# Editing a minibinder against a Eubacteriales spore coat protein

Target, a spore coat protein from Eubacteriales or possibly one domain of it: MNEKDMVNDTLTQLKSSLTGYQNIINEACNQQFRQEIKTMRDNCEKFHYDLYSLAEQKGYYQPAGPANQSEVQRIKNSFTS

Starting design, a 90-residue minibinder: QFSSEEEALLALFKILAIIAWFLEDPDFDPPIKEKLQAYLQSDFKEIEKVVEEFEELEKSESFSEKEIKLVKIIEEHLKKYRKKRRLKLS

Computed backbone of the complex, before any changes:
């Protein structure tokens, strides 16, 4: 797997992990445990954004691919109608 | 069986393992490696904190059975990571 593919796979997995962290936080009973998972979620979110920004600068992330930019724009437009 | 929470923790450890594997590839661009290295170390630091605080929290506060399971999953994967690092150093 080359660096571009690895970075894109990591970005995809980080987004999936953010959803899972939120599910854990929503059901946590112990406040200290809940807070530590929130810290892990916050680190994950920051890393995703930093890695996404670096990938964009390197030309690894190709949002002109058929699904990413056009699908985001369609979703935004559906909220305005 | 697997809950969505257990799957999320397993996915986290999968990505940390992938990152650790790619950090050893000599062909990777150094700025990319630096970001991956920083995240790997930061995330394992927080994972260690969860495990270390588990014993103290168990003594002073109630845990749900689900929370206990999640902490044990975290602990088991942290042990695997530490074991792999010792083997590399030997």
């Amino acid at each position: 797997m080359n660096e571009k593919d690895m970075v894109n796979d990591t970005l995809t997995q980080l987004k999936s992990s953010l959803t899972g962290y939120q599910n854990i936080i929503n059901e946590a009973c112990n406040q200290q445990f809940r807070q530590e998972i929130k810290t892990m979620r916050d680190n994950c979110e920051k890393f995703h954004y930093d890695l996404y920004s670096l990938a964009e600068q390197k030309g690894y992330y190709q949002p002109a691919g058929p699904a990413n930019q056009s699908e985001v724009q369609r979703i935004k437009n559906s909220f305005t109608s | 069986q697997f809950s969505s929470e257990e799957e999320a923790l397993l996915a986290l450890f999968k990505i940390l393992a992938i990152i650790a594997w790619f950090l050893e590839d000599p062909d990777f661009d150094p700025p990319i490696k630096e970001k991956l290295q920083a995240y790997l170390q930061s995330d394992f630091k927080e994972i260690e904190k969860v495990v270390e605080e588990f014993e103290e929290l168990e003594k002073s506060e109630s845990f749900s059975e689900k929370e206990i399971k999640l902490v044990k999953i975290i602990e088991e994967h942290l042990k695997k990571y530490r074991k792999k690092r010792r083997l590399k150093l030997s």

The site is a mostly helical face of the target, with a loop at Ala28, Cys29 and Asn30. It mixes hydrophobic residues such as Ile24, Phe33 and Phe47 with charged ones such as Glu27, Glu36 and Lys58. The binder lays three helices against it.

All structures and binding effects here are computed rather than measured, so they may be mistaken. Each mutant is made from the working design, the best so far, and compared with it. Edited residues always belong to the binder.

## Tyr39Gly

In the Tyr39Gly mutant, the predicted interaction with the target is weakened. Tyr39, on helix 2, rests against the target's Leu14, Asn43 and Phe47. The mutant cannot be placed reliably, so its contacts are unknown. Glycine removes the whole ring and is a poor helix former, and either could matter.

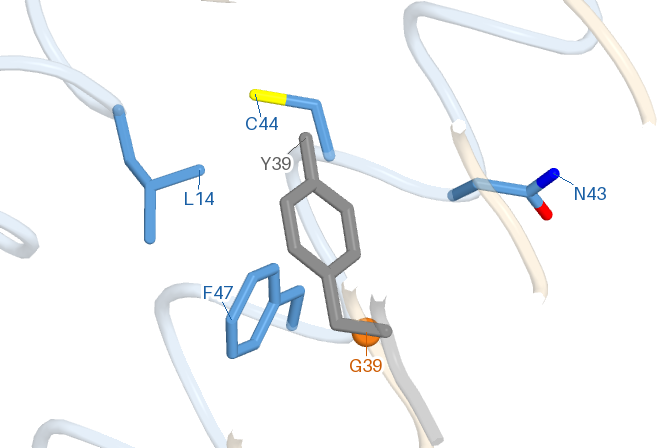
Tyr39Gly near the target's Leu14, Asn43, Cys44 and Phe47, with the old side chain gray, the new one orange and target residues blue. Each close-up shows one of several predicted models, with close polar atoms joined by dashes; some don't hold up in repeat predictions, and the text doesn't count them.

## Lys49Glu

Relative to the working design, Lys49Glu is predicted to bind worse. Lys49, on helix 2, only grazes the target's Glu36, and the mutant's position is uncertain. Charge offers an explanation: the binder's Glu46 and Glu53 already lie near Glu36, and the edit trades a compensating positive charge for another acid.

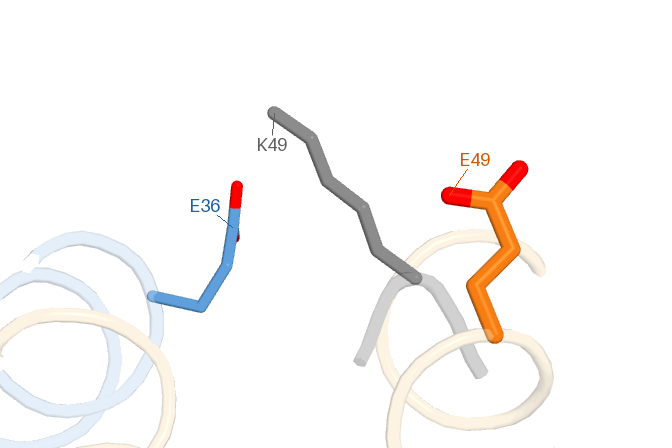
Lys49Glu overlaid on the earlier design's pose, beside the target's Glu36.

## Glu67Met

For Glu67Met, the model expects binding to fall. Glu67, on helix 3, lies against the target's Ala28, Cys29, Asn30 and Phe33, and hydrogen bonds to the backbone of Cys29 and Asn30. No dependable complex emerges with methionine. It has similar reach but no carboxylate, so the lost backbone bonds are the likely cost.

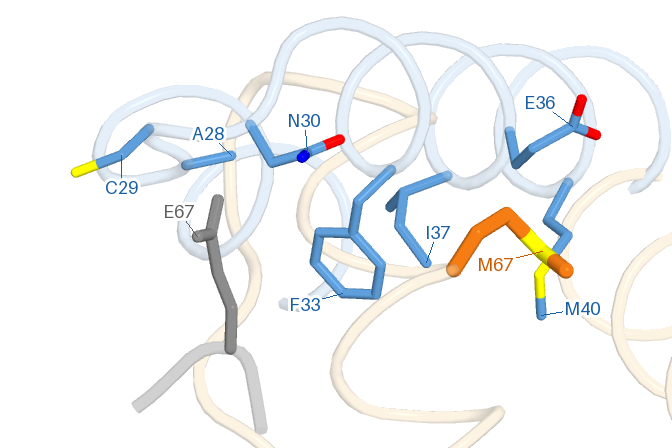
Glu67Met overlaid on the earlier pose, near the target's Ala28, Cys29, Asn30 and Phe33.

## Leu9Gln

The Leu9Gln mutant shows poorer predicted binding. Leu9, on helix 1, makes a hydrophobic contact with the target's Ile24, while the mutant has no well-defined placement. A polar amide is presumably a worse partner for isoleucine's hydrocarbon surface.

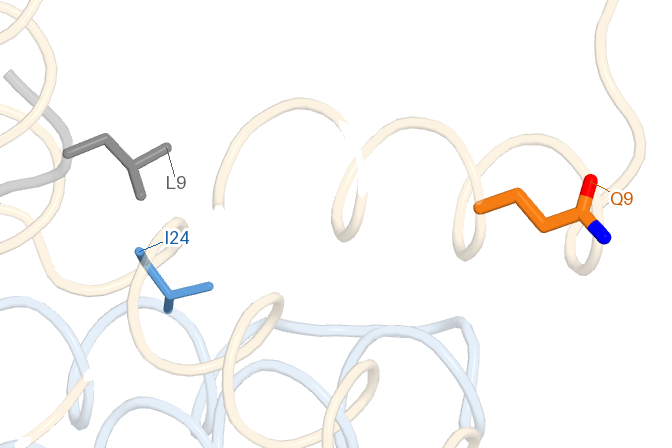
Leu9Gln overlaid on the earlier pose, next to the target's Ile24.

## Glu67Arg

By computation, Glu67Arg looks like a downgrade, and it leaves the binder's position unresolved. Glutamate can accept hydrogen bonds from backbone NH groups, which is probably its role at the target's Cys29 and Asn30. Arginine is a bulkier, positive donor and, like methionine, could not take over that job.

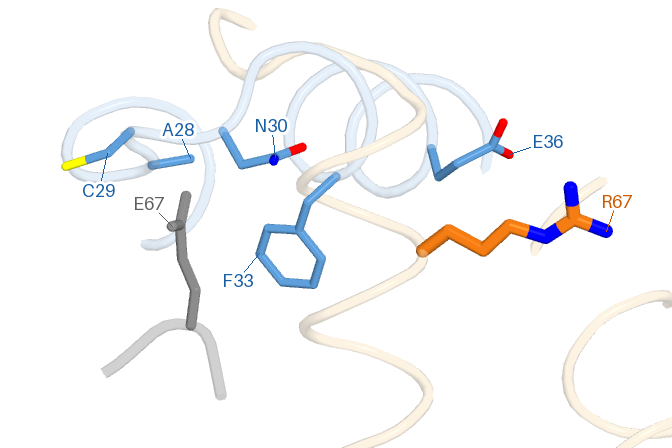
Glu67Arg overlaid on the earlier pose, near the target's Ala28, Cys29, Asn30, Phe33 and Glu36.

## Tyr39Leu/Glu67Lys

With Tyr39Leu/Glu67Lys, the modelled interaction is weakened, and no trustworthy arrangement is found. Leucine offers less surface than tyrosine to the target's Leu14, Asn43 and Phe47, and lysine cannot accept hydrogen bonds from the target's loop. Since the edits come together, we cannot say whether leucine alone would be tolerated.

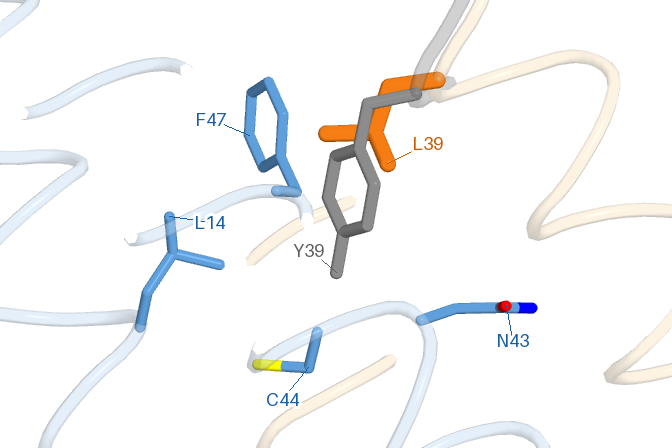
Tyr39Leu overlaid on the earlier pose, near the target's Leu14, Asn43, Cys44 and Phe47.

## Leu12Tyr

Compared with the working design, Leu12Tyr is expected to bind worse. Leu12, on helix 1, sits against the target's Tyr21. The mutant's contacts cannot be established, but a longer, rigid ring with a polar tip may not fit the space that leucine fills.

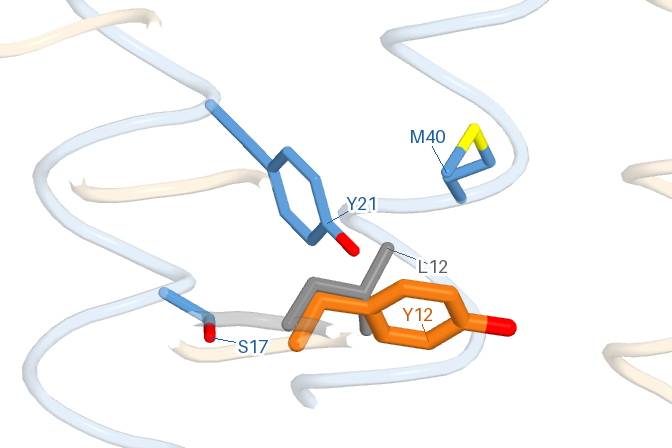
Leu12Tyr near the target's Ser17, Tyr21 and Met40.

## Phe63Asp

Predicted binding falls with Phe63Asp. Phe63, in the loop before helix 3, leans on the target's Asn30, and the mutant settles into no convincing complex. Aspartate gives up a broad ring surface and adds a negative charge near the binder's own Glu67, and either might unsettle this end of the interface.

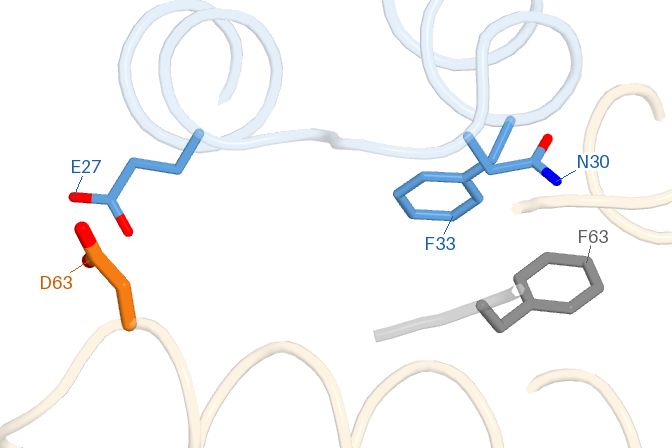
Phe63Asp overlaid on the earlier pose, near the target's Glu27, Asn30 and Phe33.

## Asp29Asn

Asp29Asn shows poorer binding in the model. Asp29, in the loop after helix 1, forms a salt bridge with the target's Lys58, and its backbone hydrogen bonds to the target's Glu3. The mutant's placement is doubtful. Asparagine keeps nearly the same shape without the charge, which points to the salt bridge as the loss.

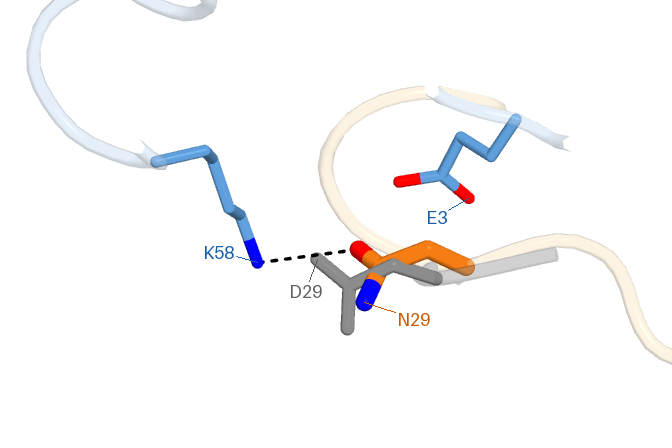
Asp29Asn with the target's Glu3 and Lys58.

## Pro31Glu

Computationally, Pro31Glu looks like an upgrade. Pro31, at the start of helix 2, only brushes the target's Leu54, whereas Glu31 packs against it. Further along, the binder's Glu46 gains contact with the target's Met40.

Glutamate's methylene groups probably supply the extra reach, and acids generally suit the first turn of a helix. The target's Lys58 is nearby, though no salt bridge to Glu31 appears. This mutant becomes the working design.

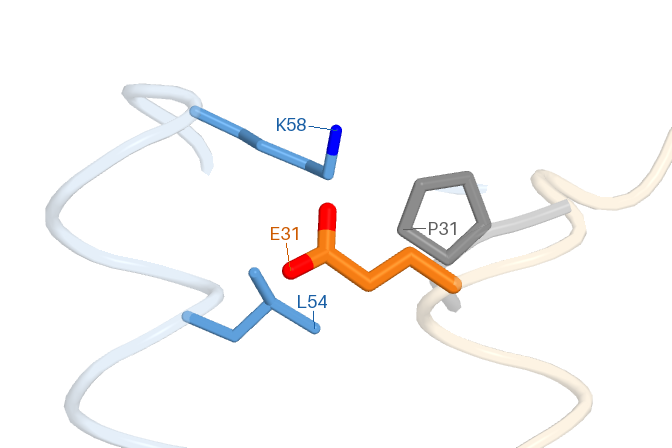
Pro31Glu with the target's Leu54 and Lys58.

## Ala8Ile/Phe28Asn

In Ala8Ile/Phe28Asn, the computed interaction is weakened, with no reliable placement. Ala8, on helix 1, faces the target's Gly20, where close helix packing may leave little room for isoleucine. The binder's loop residue Phe28 covers the target's Glu3 and Met6, a surface the smaller asparagine would struggle to match. Either edit could be responsible.

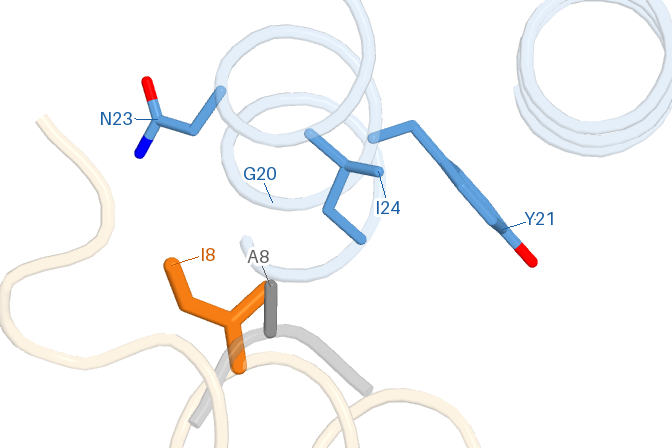
Ala8Ile near the target's Gly20, Tyr21, Asn23 and Ile24.

## Ile32Ser

Relative to the working design, Ile32Ser is predicted to bind far worse. Ile32, on helix 2, nestles among the target's Glu3, Val7, Leu54, Lys58 and Tyr60. The model cannot position the mutant with any certainty. Small, polar serine would probably leave this largely hydrophobic pocket unfilled.

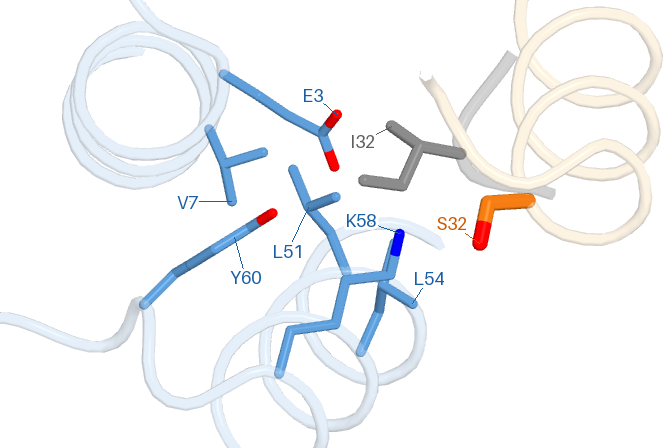
Ile32Ser among the target's Glu3, Val7, Leu51, Leu54, Lys58 and Tyr60.

## Asp29Gln/Glu67Asp

For Asp29Gln/Glu67Asp, the model expects binding to fall sharply, and it finds no dependable complex. Gln29 lacks the charge for a salt bridge with the target's Lys58, although it would ease the like-charge approach to the target's Glu3. Asp67 keeps its charge but is one methylene shorter, perhaps too short for the backbone of the target's Cys29 and Asn30. The two effects cannot be separated.

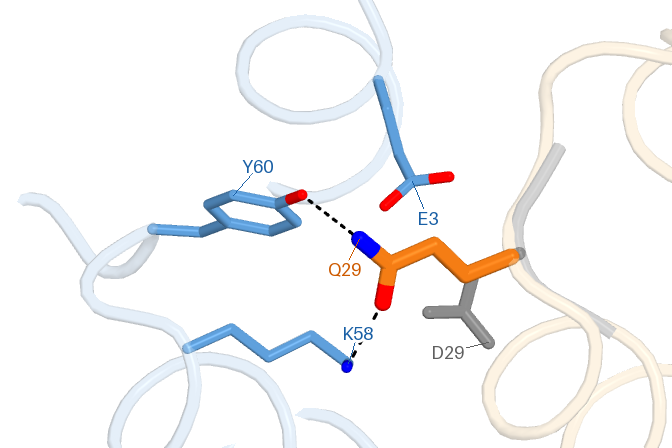
Asp29Gln near the target's Glu3, Lys58 and Tyr60.

## Phe22Leu/Lys49Ile

The Phe22Leu/Lys49Ile mutant shows much poorer predicted binding, and its contacts are unresolved. In the working design, Phe22 on helix 1 touches the target's Met1 and Met6, and Lys49 lies against the target's Glu36. Leucine loses the aromatic face that methionines often favor, while isoleucine removes the positive charge beside Glu36. Either or both may contribute.

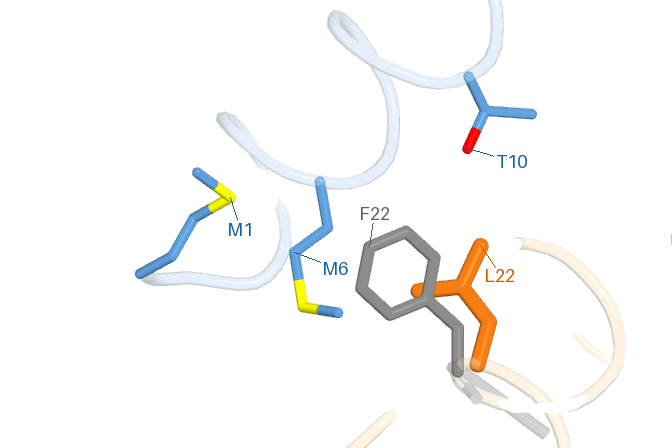
Phe22Leu near the target's Met1, Met6 and Thr10.

## Ser4Ile/Asp43Glu

In the calculations, Ser4Ile/Asp43Glu looks like a large upgrade. On helix 1, Ser4 has no consistent target contact, whereas Ile4 reaches the target's Thr19 and Asn23. On helix 2, Asp43 only skims the target's Tyr21 and Met40, whereas Glu43 packs against Met40 and hydrogen bonds to the target's Asn43.

The binder's Glu5 also gains a hydrogen bond to the target's Asn23, and Ala8 gains packing and a backbone hydrogen bond with the target's Ser17. The binder's Leu9 and Glu67 lose their packing with the target's Ile24 and Asn30, respectively. Both new side chains plausibly bridge gaps, but neither can be credited alone. Both edits enter the working design.

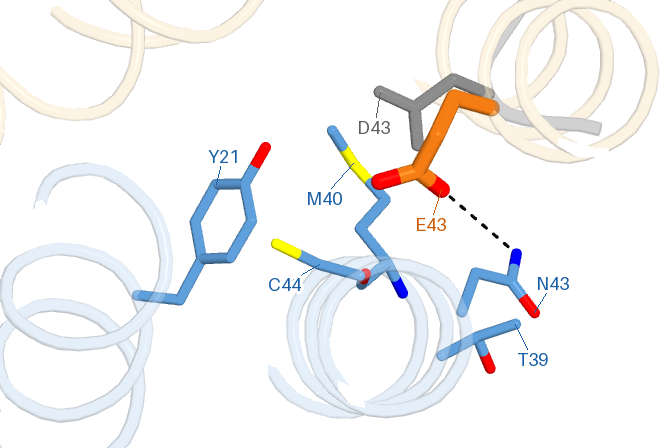
Asp43Glu near the target's Tyr21, Thr39, Met40, Asn43 and Cys44.

## Ile18Val/Val50Glu

With Ile18Val/Val50Glu, the predicted interaction is greatly weakened, and the binder's placement becomes unclear. Ile18, on helix 1, has only marginal contact with the target's Met6, Asp9 and Thr10. Val50, on helix 2, rests on the target's Phe33 and Glu36. Putting an acid against a hydrophobic ring and another acid seems the likelier problem, though the pair does not isolate it.

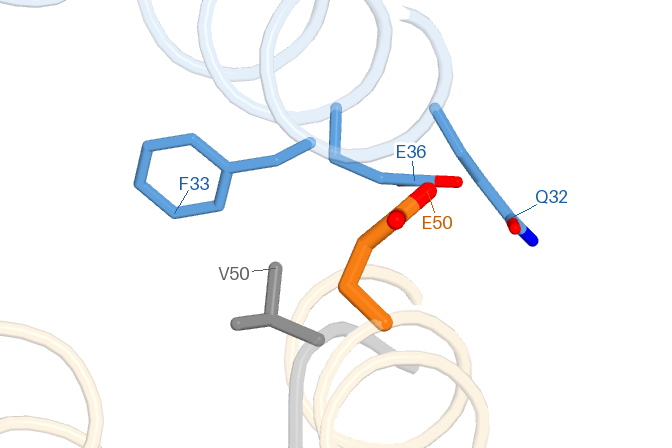
Val50Glu overlaid on the earlier pose, near the target's Gln32, Phe33 and Glu36.

## Ala8Lys/Ala11Val

Against the working design, Ala8Lys/Ala11Val is expected to bind far worse. Ala8 fits against the target's Ser17, Gly20 and Tyr21, with a backbone hydrogen bond to Ser17. Lys8 keeps only Gly20 and adds a hydrogen bond to the target's Ser16. Ala11, also on helix 1, lightly touches the target's Gln13, Ser16 and Ser17, while Val11 packs against Gln13.

The binder's Ile4 loses the target's Thr19 and Asn23, and Glu5 loses its hydrogen bond to Asn23. On helix 2, Glu43 gains a hydrogen bond to the target's Tyr21, and Ile47 meets the target's Met40. The added bulk may displace the start of helix 1, though we cannot assign this to one edit.

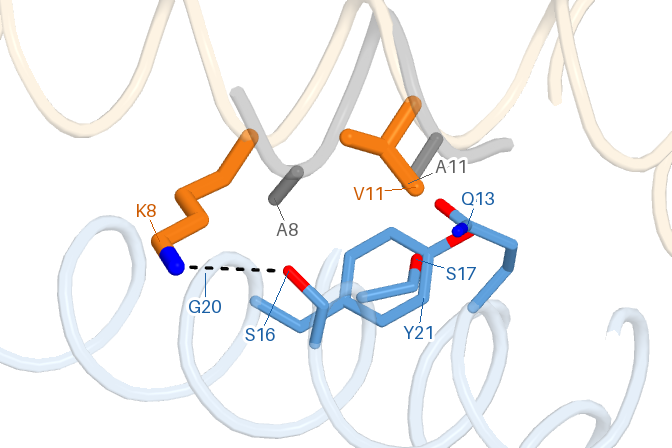
Ala8Lys/Ala11Val near the target's Gln13, Ser16, Ser17, Gly20 and Tyr21.

## Ala11Arg

For Ala11Arg, the model expects binding to rise. Where alanine hardly reaches the target's Gln13, Ser16 and Ser17, arginine lies along all three and hydrogen bonds to Gln13. A long, flexible donor seems well suited to this polar patch.

Elsewhere, the binder's Leu9, Glu53 and Glu67 gain packing with the target's Ile24, Gln32 and Asn30, respectively. Ile4 loses the target's Thr19, and Ala8 loses its packing and hydrogen bond with the target's Ser17. Arg11 is carried into the working design.

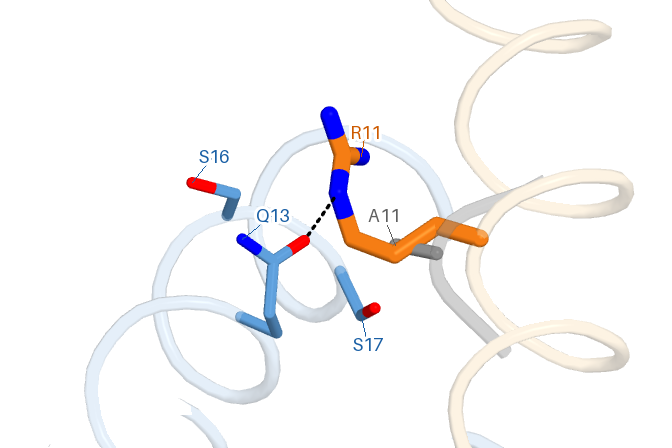
Ala11Arg with the target's Gln13, Ser16 and Ser17.

## Lys66Met

The Lys66Met mutant shows much poorer computed binding. Lys66, on helix 3, forms a salt bridge with the target's Glu27, while Met66 merely rests against it. The binder's Ile15 gains contact with the target's Leu14, and Lys35 loses the target's Phe47. Because methionine keeps the contact but not the charge, the salt bridge is probably what matters.

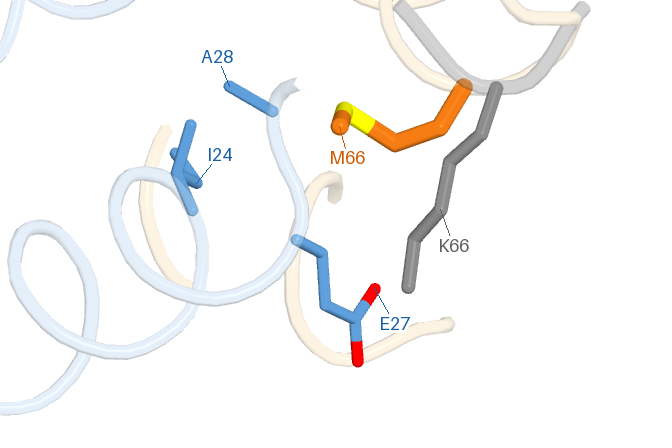
Lys66Met near the target's Ile24, Glu27 and Ala28.

## The resulting design

The best design carries Ser4Ile/Ala11Arg/Pro31Glu/Asp43Glu. It is predicted to bind far better than the starting design, and its interface is modelled with confidence.

Final sequence: QFSIEEEALLRLFKILAIIAWFLEDPDFDPEIKEKLQAYLQSEFKEIEKVVEEFEELEKSESFSEKEIKLVKIIEEHLKKYRKKRRLKLS

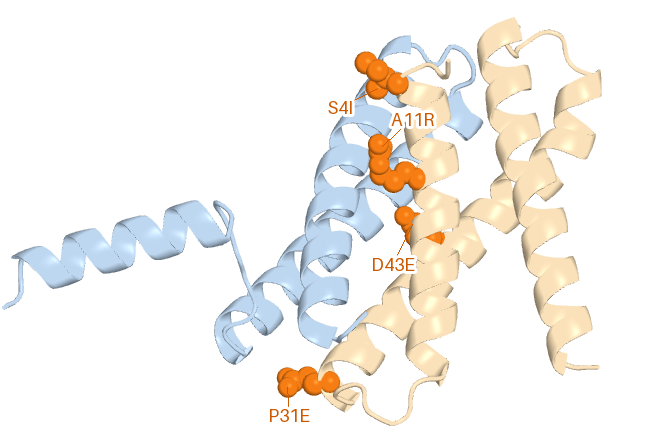
The whole final complex, with the target pale blue, the binder pale orange and the side chains that differ from the start as orange spheres.

## What this target wants from a binder

The predictions favor keeping the binder's hydrophobic contacts filled: Ile32 in the pocket by the target's Val7, Tyr39 against Leu14 and Phe47, Leu9 against Ile24, and Leu12 against Tyr21. They also favor phenylalanine at binder position 63, beside the target's Asn30. Support for the binder's small Ala8, aromatic Phe22 and Phe28, and nonpolar Val50 is less direct, since these change only in pairs.

They favor matched polar partners too. The binder's Glu67 bonds to the backbone of the target's Cys29 and Asn30, while its Asp29, Lys49 and Lys66 offer opposite charges to the target's Lys58, Glu36 and Glu27, respectively.

The predicted gains come from lengthening side chains that scarcely reach the target: arginine at binder position 11, glutamate at 31, and Ile4 with Glu43 as a pair, although Ile4 keeps no steady contact in the final model. The predictions argue against emptying hydrophobic contacts, crowding helix 1 at positions 8 and 12, neutralizing the salt bridges at 29 and 66, replacing Glu67, or adding acids near the target's Glu36.